Scientist: The target is imidazole glycerol phosphate synthase subunit HisH: MIGIIDYDAGNIRSVEKALKYLGEEVEVTGDPERLRRAEKLILPGVGAFGDAMGHIRERHLDELIREICRVGKPLLGICLGLQVLFEDSEESPGVPGLGILKGHILRIPDQEGLKIPHIGWNDLTLTGNGRLFRDIADHPYVYFVHSYYLKAADPAIVRASTEYSTHIHASVEQDNVFACQFHPEKSSKTGLKILKNFAEL

The starting minibinder is: GEEELERLVAAMMEQMRQNSPPEFNDDIIEAMARIYLAQVEGGGEIDPADADDPDERQQIFEANVLSDELRQIREDVLAELQ

Modelled complex:
């Protein structure tokens, strides 16, 4: 059973739909006791960093997420869920993230001829050793929608990157903690394979 | 009518091509647009499990997870056609 952490964020239904389409047993809940029973967890989200952190803390889900990481259960952060795993964001100055992973969320720099937010399909450069990317050929296309991007403190945790205005750390892996800036649930067959690789951990 | 629907489908496909991965051929793009528009007209989301054909199930799934994006494309296209 995969638990989807519901802290009142958007886009939870698309993630649930993708996992059910893959045949996975899924529970969407904000109840920490039910989430503790899950074998693997997904931290989804869209919207503002500070609002998400407020919702997470108010529901004591920050304590739960730290416990999940400590006991070694697989955790996947998607989009805003990636961002809140890190230390902070320029989107919400003065609001600390969960700080489980080291690095900062920065605004995508303006560049002539490029629209912000980064919306649409872009390809990834894979390191080749990411567990989420098992049996996926390099340069797969995935779906992005974001105005802020990760700069990880330790590049050794990065498993996929892309280019849009700047170099973007698109996916990371550290121990049992996984994250991606793109939306695998909206990334067609490639995205479904990424979610299946997570589900099979 | 039918002629107006075909113009809407064609215009949506044109916008979808500009922002689709290389793997999406015109048949896939057309199917996604038509599925989304059928859901709008029918007042609800189609369940992929209701289709017998695996390719159709995949196309319904893709339209469903991208419904907000397809809605925006439809709105933009309708504004341009006026």
């Amino acid at each position: 059973m995969i638990g989807i952490i519901d802290y009142d964020a958007g886009n939870i239904r698309s993630v649930e739909k993708a996992l059910k389409y893959l045949g996975e047993e899924v529970e969407v809940t904000g109840d920490p006791e039910r989430l503790r029973r899950a074998e693997k967890l997904i931290l989804p989200g869209v919207g503002a960093f500070g609002d998400a952190m407020g919702h997470i803390r108010e529901r004591h889900l920050d304590e739960l997420i730290r416990e999940i990481c400590r006991v070694g259960k697989p955790l996947l952060g998607i989009c805003l869920g990636l961002q809140v795993l890190f230390e902070d964001s320029e989107e919400s100055p003065g609001v600390p993230g969960l700080g489980i992973l080291k690095g900062h969320i920065l605004r995508i720099p303006d560049q002539e001829g490029l629209k912000i937010p980064h919306i649409g399909w872009n390809d990834l450069t894979l390191t080749g050793n990411g567990r989420l990317f098992r049996d996926i050929a390099d340069h797969p296309y995935v779906y992005f929608v974001h105005s802020y991007y990760l700069k990880a403190a330790d590049p050794a945790i990065v498993r996929a990157s892309t280019e849009y205005s700047t170099h973007i750390h698109a996916s990371v892996e550290q121990d049992n903690v996984f994250a991606c800036q793109f939306h695998p649930e909206k990334s067609s067959k490639t995205g479904l394979k990424i979610l299946k690789n997570f589900a099979e951990l | 009518g039918e002629e107006e629907l075909e113009r809407l489908v064609a215009a949506m496909m044109e916008q979808m091509r500009q922002n689709s991965p290389p793997e999406f051929n015109d048949d896939i793009i057309e199917a996604m647009a038509r599925i989304y528009l059928a859901q709008v007209e029918g007042g609800g989301e189609i369940d992929p499990a209701d289709a017998d054909d695996p390719d159709e199930r995949q196309q319904i799934f893709e339209a469903n997870v991208l419904s907000d994006e397809l809605r925006q494309i439809r709105e933009d296209v309708l504004a341009e056609l006026q």

Colleague: Every structure here is computed, and every effect on binding is a prediction from the modelled interface rather than a measurement.

Scientist: The first candidate carries R57->K, Q58->F and E62->D in the binder's third helix. What happens?

Colleague: The modelled interaction gets weaker. Binder Q58 hydrogen-bonds to target Y21, including through the backbone. F58 loses those bonds and lies against target S188, K189 and L192. D62 keeps a hydrogen bond to target S188, and K57, like R57, only grazes target Y21. Binder P21 and F24 also lose contacts, so the cause is hard to assign.

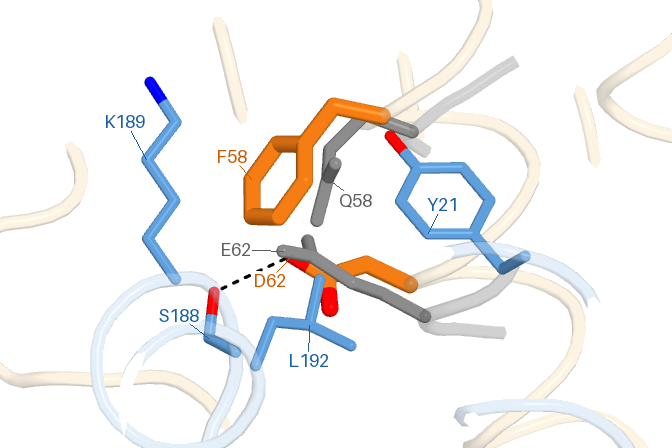
Q58->F and E62->D near target Y21, S188, K189 and L192, with old side chains gray, new ones orange and target residues blue. These views use one predicted model apiece and draw its polar contacts as dashes; the text counts only contacts that most of the models share.

Scientist: What about E23->P in a binder loop, with Q58->E and F61->L in the third helix?

Colleague: That is predicted to be strongly deleterious, and the binder has no reliable placement. E23 only brushes target Y141, but Q58 bonds to target Y21, and F61 nestles against target A18, Y21 and L192. Leucine may fill that hydrophobic patch less well, though none of the replacements is isolated.

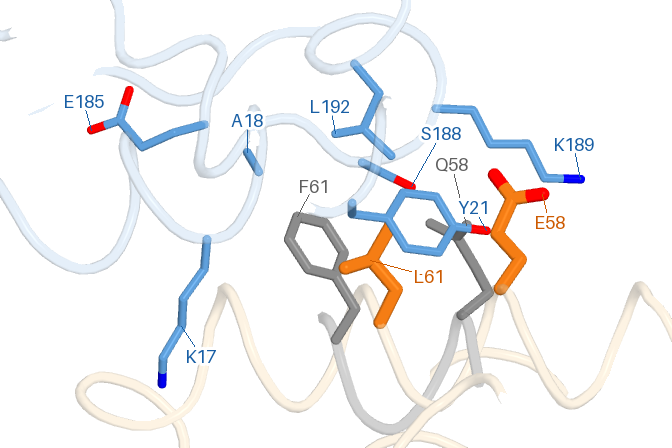
F61->L and Q58->E near target A18, Y21, K189 and L192.

Scientist: And R57->F, E62->N and L66->Y, all in the third helix?

Colleague: The modelled interaction gets much weaker, with no dependable pose. In the running best, binder R57 is peripheral, E62 hydrogen-bonds to target S188, and L66 rests on target K186. Removing a negative charge or adding bulky rings could disturb that fit, but the effects can't be separated.

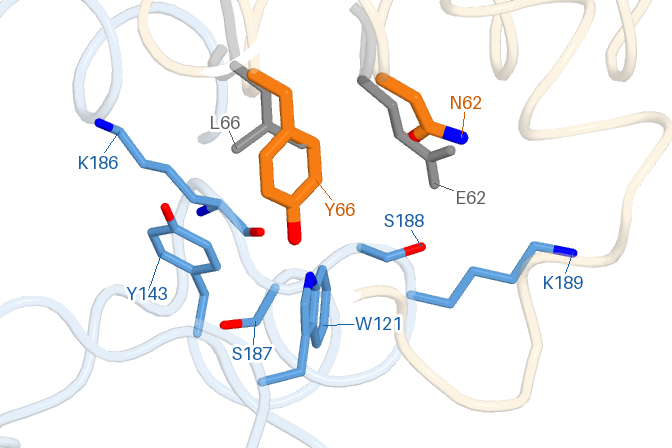
L66->Y and E62->N overlaid on the earlier design's pose, near target Y143, K186 and S188.

Scientist: What does N19->S do alone in the binder's loop?

Colleague: It is predicted to be neutral. N19 skims target I119, G120 and W121, while the shorter serine skims only W121. Little contact appears to be at stake, and the starting design remains the running best.

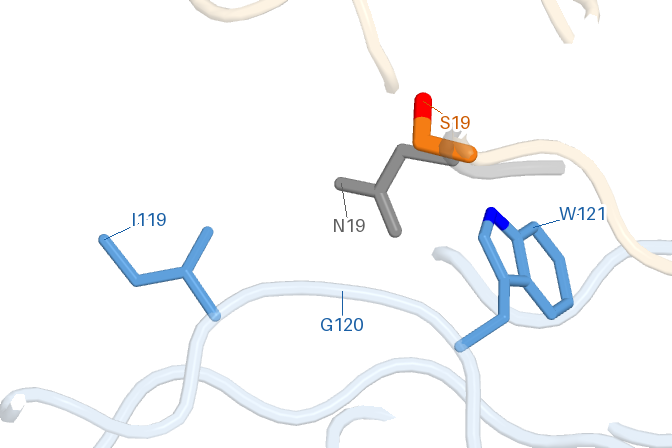
N19->S beside target I119, G120 and W121.

Scientist: Suppose the binder takes P22->I and F24->W in that loop, plus Q58->Y.

Colleague: A large deleterious effect is predicted, and the binding arrangement becomes uncertain. Binder P22 normally meets target Y141, F24 meets target W121 and S188, and Q58 bonds to target Y21. Losing proline's rigidity while enlarging two other contact residues may disrupt both the loop and the helix.

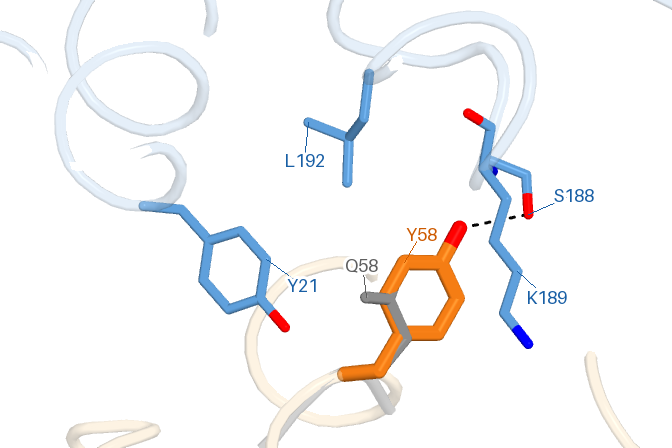
Q58->Y near target Y21, S188, K189 and L192.

Scientist: How does L66->M fare in the binder's third helix?

Colleague: The modelled interaction gets stronger. Leucine contacts target K186, and methionine keeps that contact while also reaching target Y143. Its longer, flexible side chain probably suits a surface made of an aromatic ring and lysine's hydrocarbon stem. This becomes the running best.

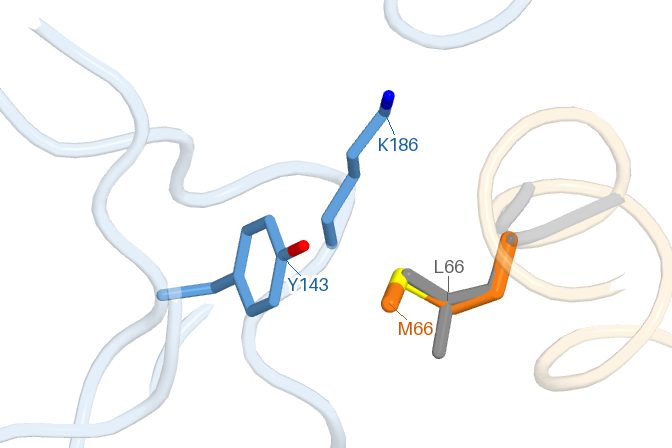
L66->M beside target Y143 and K186.

Scientist: Now take N19->V and P21->W in the binder's loop, with F61->M in the helix.

Colleague: Together they are predicted to be strongly deleterious. In the running best, binder N19 hydrogen-bonds to the backbone of target I119 and W121, which valine only grazes. W21 keeps the proline's contact with target W121 but loses Y141, and M61 keeps target Y21 and L192 but loses A18. Binder Q58 also drops a hydrogen bond. New backbone bonds from binder S20 and V65 apparently don't compensate.

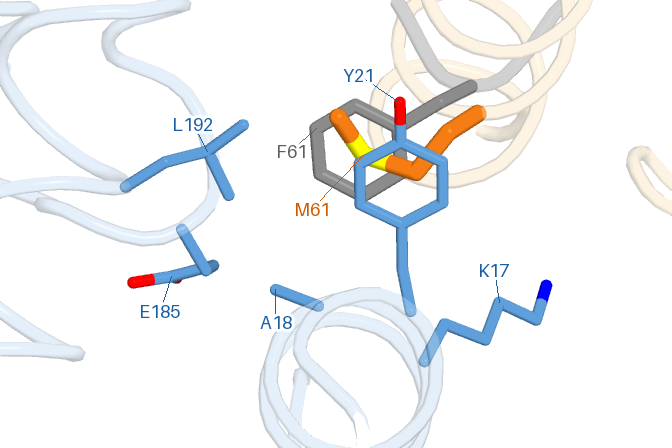
F61->M near target A18, Y21 and L192.

Scientist: What comes of I28->T in the binder's second helix, with A63->V and V77->A in the third?

Colleague: The combination is predicted to be beneficial, and it joins M66 in the running best. None of these positions touches the target steadily, before or after, although binder V65 gains a contact with target K17. The helices may settle differently, but the contacts don't show which replacement helps.

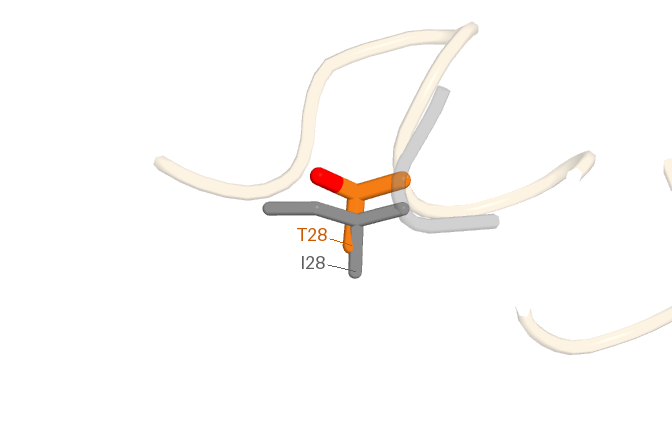
I28->T, with no target residue close enough to be drawn.

Scientist: And R57->L, F61->L and N64->D along the third helix?

Colleague: The modelled interaction gets far weaker, and no trustworthy pose emerges. Binder R57 and N64 have only glancing contacts, with target Y21 and K17 respectively, whereas F61 covers the hydrophobic patch. I suspect the loss of its ring, since every candidate replacing it so far fares poorly, though always alongside other replacements.

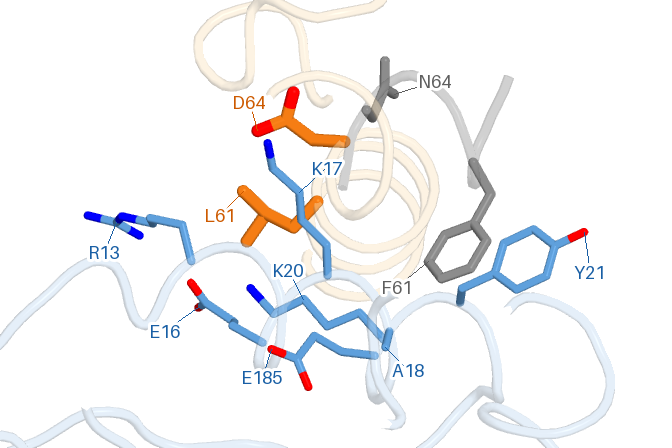
F61->L and N64->D overlaid on the earlier design's pose, near target K17, A18 and Y21.

Scientist: What if the binder has N19->F in the loop, with Q58->N and E69->K in the third helix?

Colleague: The predicted effect is strongly deleterious. F19 keeps a backbone hydrogen bond to target W121. The shorter N58 keeps the backbone bond to target Y21 but loses the other bond and the contact with target K189. Reversing the charge at binder position 69 removes the salt bridge to target K186 and plausibly adds repulsion. Binder P21, F24 and V65 each lose a contact too.

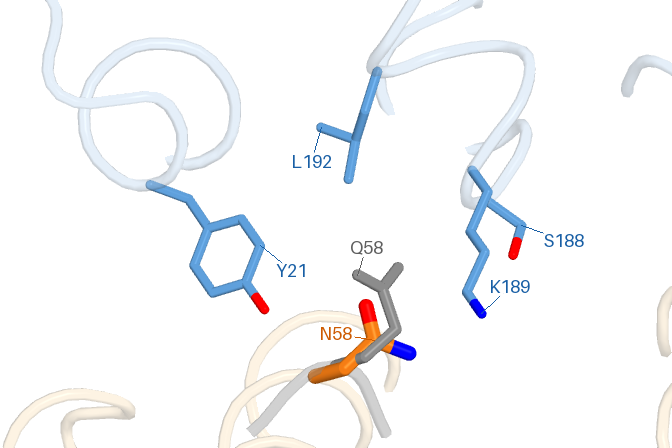
Q58->N near target Y21, S188, K189 and L192.

Scientist: Consider Q39->E and E41->R in the binder's second helix, with E62->D in the third.

Colleague: The modelled interaction gets much weaker, leaving the binder's position unresolved. Q39 and E41 have no steady target contact in the running best, and E62 hydrogen-bonds to target S188, which aspartate can also do. The contacts don't explain this result.

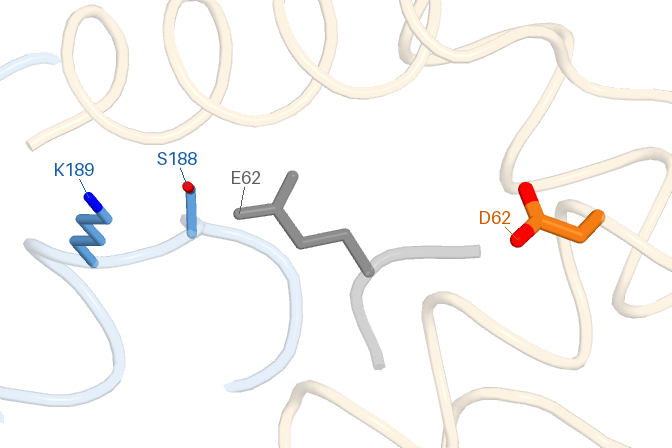
E62->D overlaid on the earlier design's pose, near target S188 and K189.

Scientist: What about P21->R alone in the binder's loop?

Colleague: It is predicted to be deleterious. Arginine still contacts target W121 and Y141, but binder F24 loses target S188, and binder V65 loses target K17, despite new contacts from binder N19 and E69. Proline's compact, rigid ring may hold the loop in a shape that neither arginine nor tryptophan maintains.

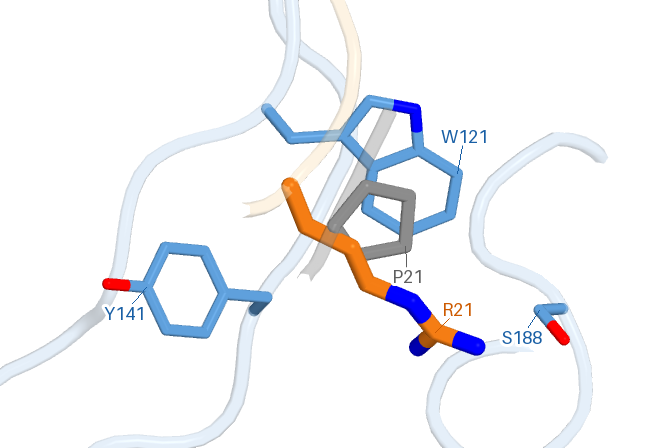
P21->R near target W121, Y141 and S188.

Scientist: And Q58->E by itself in the third helix?

Colleague: The modelled interaction gets far weaker. Glutamate forms a salt bridge with target K189, but both hydrogen bonds to target Y21 disappear. Binder P21 also loses target Y141, and binder V65 loses target K17. Glutamine's side chain can donate a hydrogen bond and charged glutamate's cannot, so the neutral amide may seat the helix better. A new salt bridge doesn't guarantee a gain.

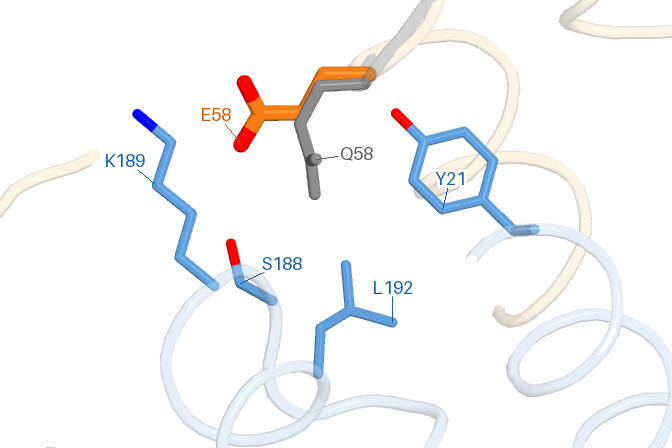
Q58->E near target Y21, S188, K189 and L192.

Scientist: How about S20->R in the binder's loop, together with E41->R and E62->D?

Colleague: That set is predicted to be beneficial and becomes the running best. R20, like serine, only brushes target W121, R41 makes no steady contact, and D62 preserves the hydrogen bond and packing with target S188. Binder N19 gains packing with target W121, and binder E69 with target K186. Binder Q58 keeps only its backbone bond to target Y21, so the other seems dispensable here.

E41->R and E62->D also appear in the much weaker candidate with Q39->E. That suggests Q39->E hurts, S20->R helps, or both.

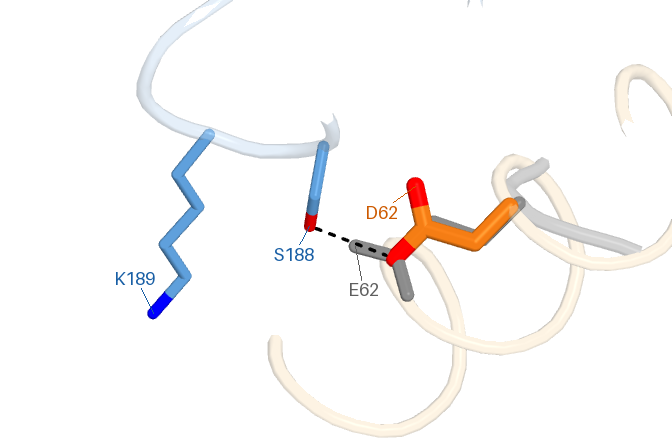
E62->D beside target S188 and K189.

Scientist: What happens with R57->S, Q58->T and V65->W in the third helix?

Colleague: They are predicted to be strongly deleterious, with no credible placement of the binder. R57 contributes little contact, but Q58 engages target Y21 and K189, and V65 fits against target S14 and K17. Threonine may be too short and tryptophan too bulky, though neither is tested alone.

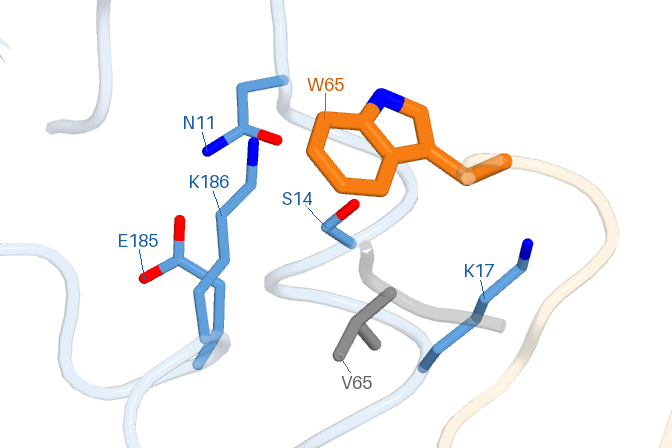
V65->W overlaid on the earlier design's pose, near target S14, K17 and K186.

Scientist: Which design is best overall?

Colleague: The one carrying S20->R, I28->T, E41->R, E62->D, A63->V, L66->M and V77->A. Its modelled interaction is far stronger than the starting design's, and the interface is predicted with confidence. Its sequence is: GEEELERLVAAMMEQMRQNRPPEFNDDTIEAMARIYLAQVRGGGEIDPADADDPDERQQIFDVNVMSDELRQIREDALAELQ

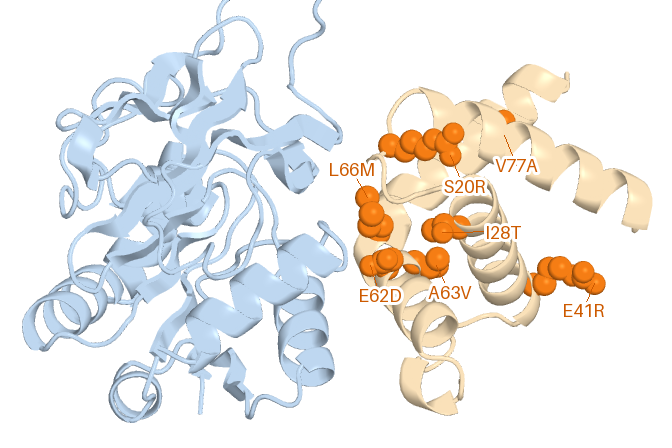
The whole final complex, with the target pale blue, the binder pale orange and side chains that differ from the start as orange spheres.

Scientist: So what does this target want from a binder?

Colleague: The predictions favor a helix and a loop working together. On the binder's third helix, they favor a neutral glutamine at 58 by target Y21 and K189, and an aromatic F61 over target A18, Y21 and L192. Position 62 suits an acidic hydrogen-bond partner for target S188, and 65 a compact hydrophobic residue against target S14 and K17. A flexible M66 spans target Y143 and K186, the one gain traced to a single replacement, while an acidic E69 pairs with that lysine.

In the binder's loop, P21, P22 and F24 cover target W121 and Y141, with N19 bonding to the backbone of target W121, although serine is tolerated at 19. Elsewhere, binder E45 pairs with target K17, and binder P48 rests on target Y21, though neither is varied.

The clearest things to avoid in the binder are glutamate at 58 and arginine at 21, each predicted to be deleterious alone. Other replacements of Q58, replacing F61, placing bulky rings at 65 or 66, and reversing the charge at 69 also look unfavorable, but that evidence comes only from combined replacements.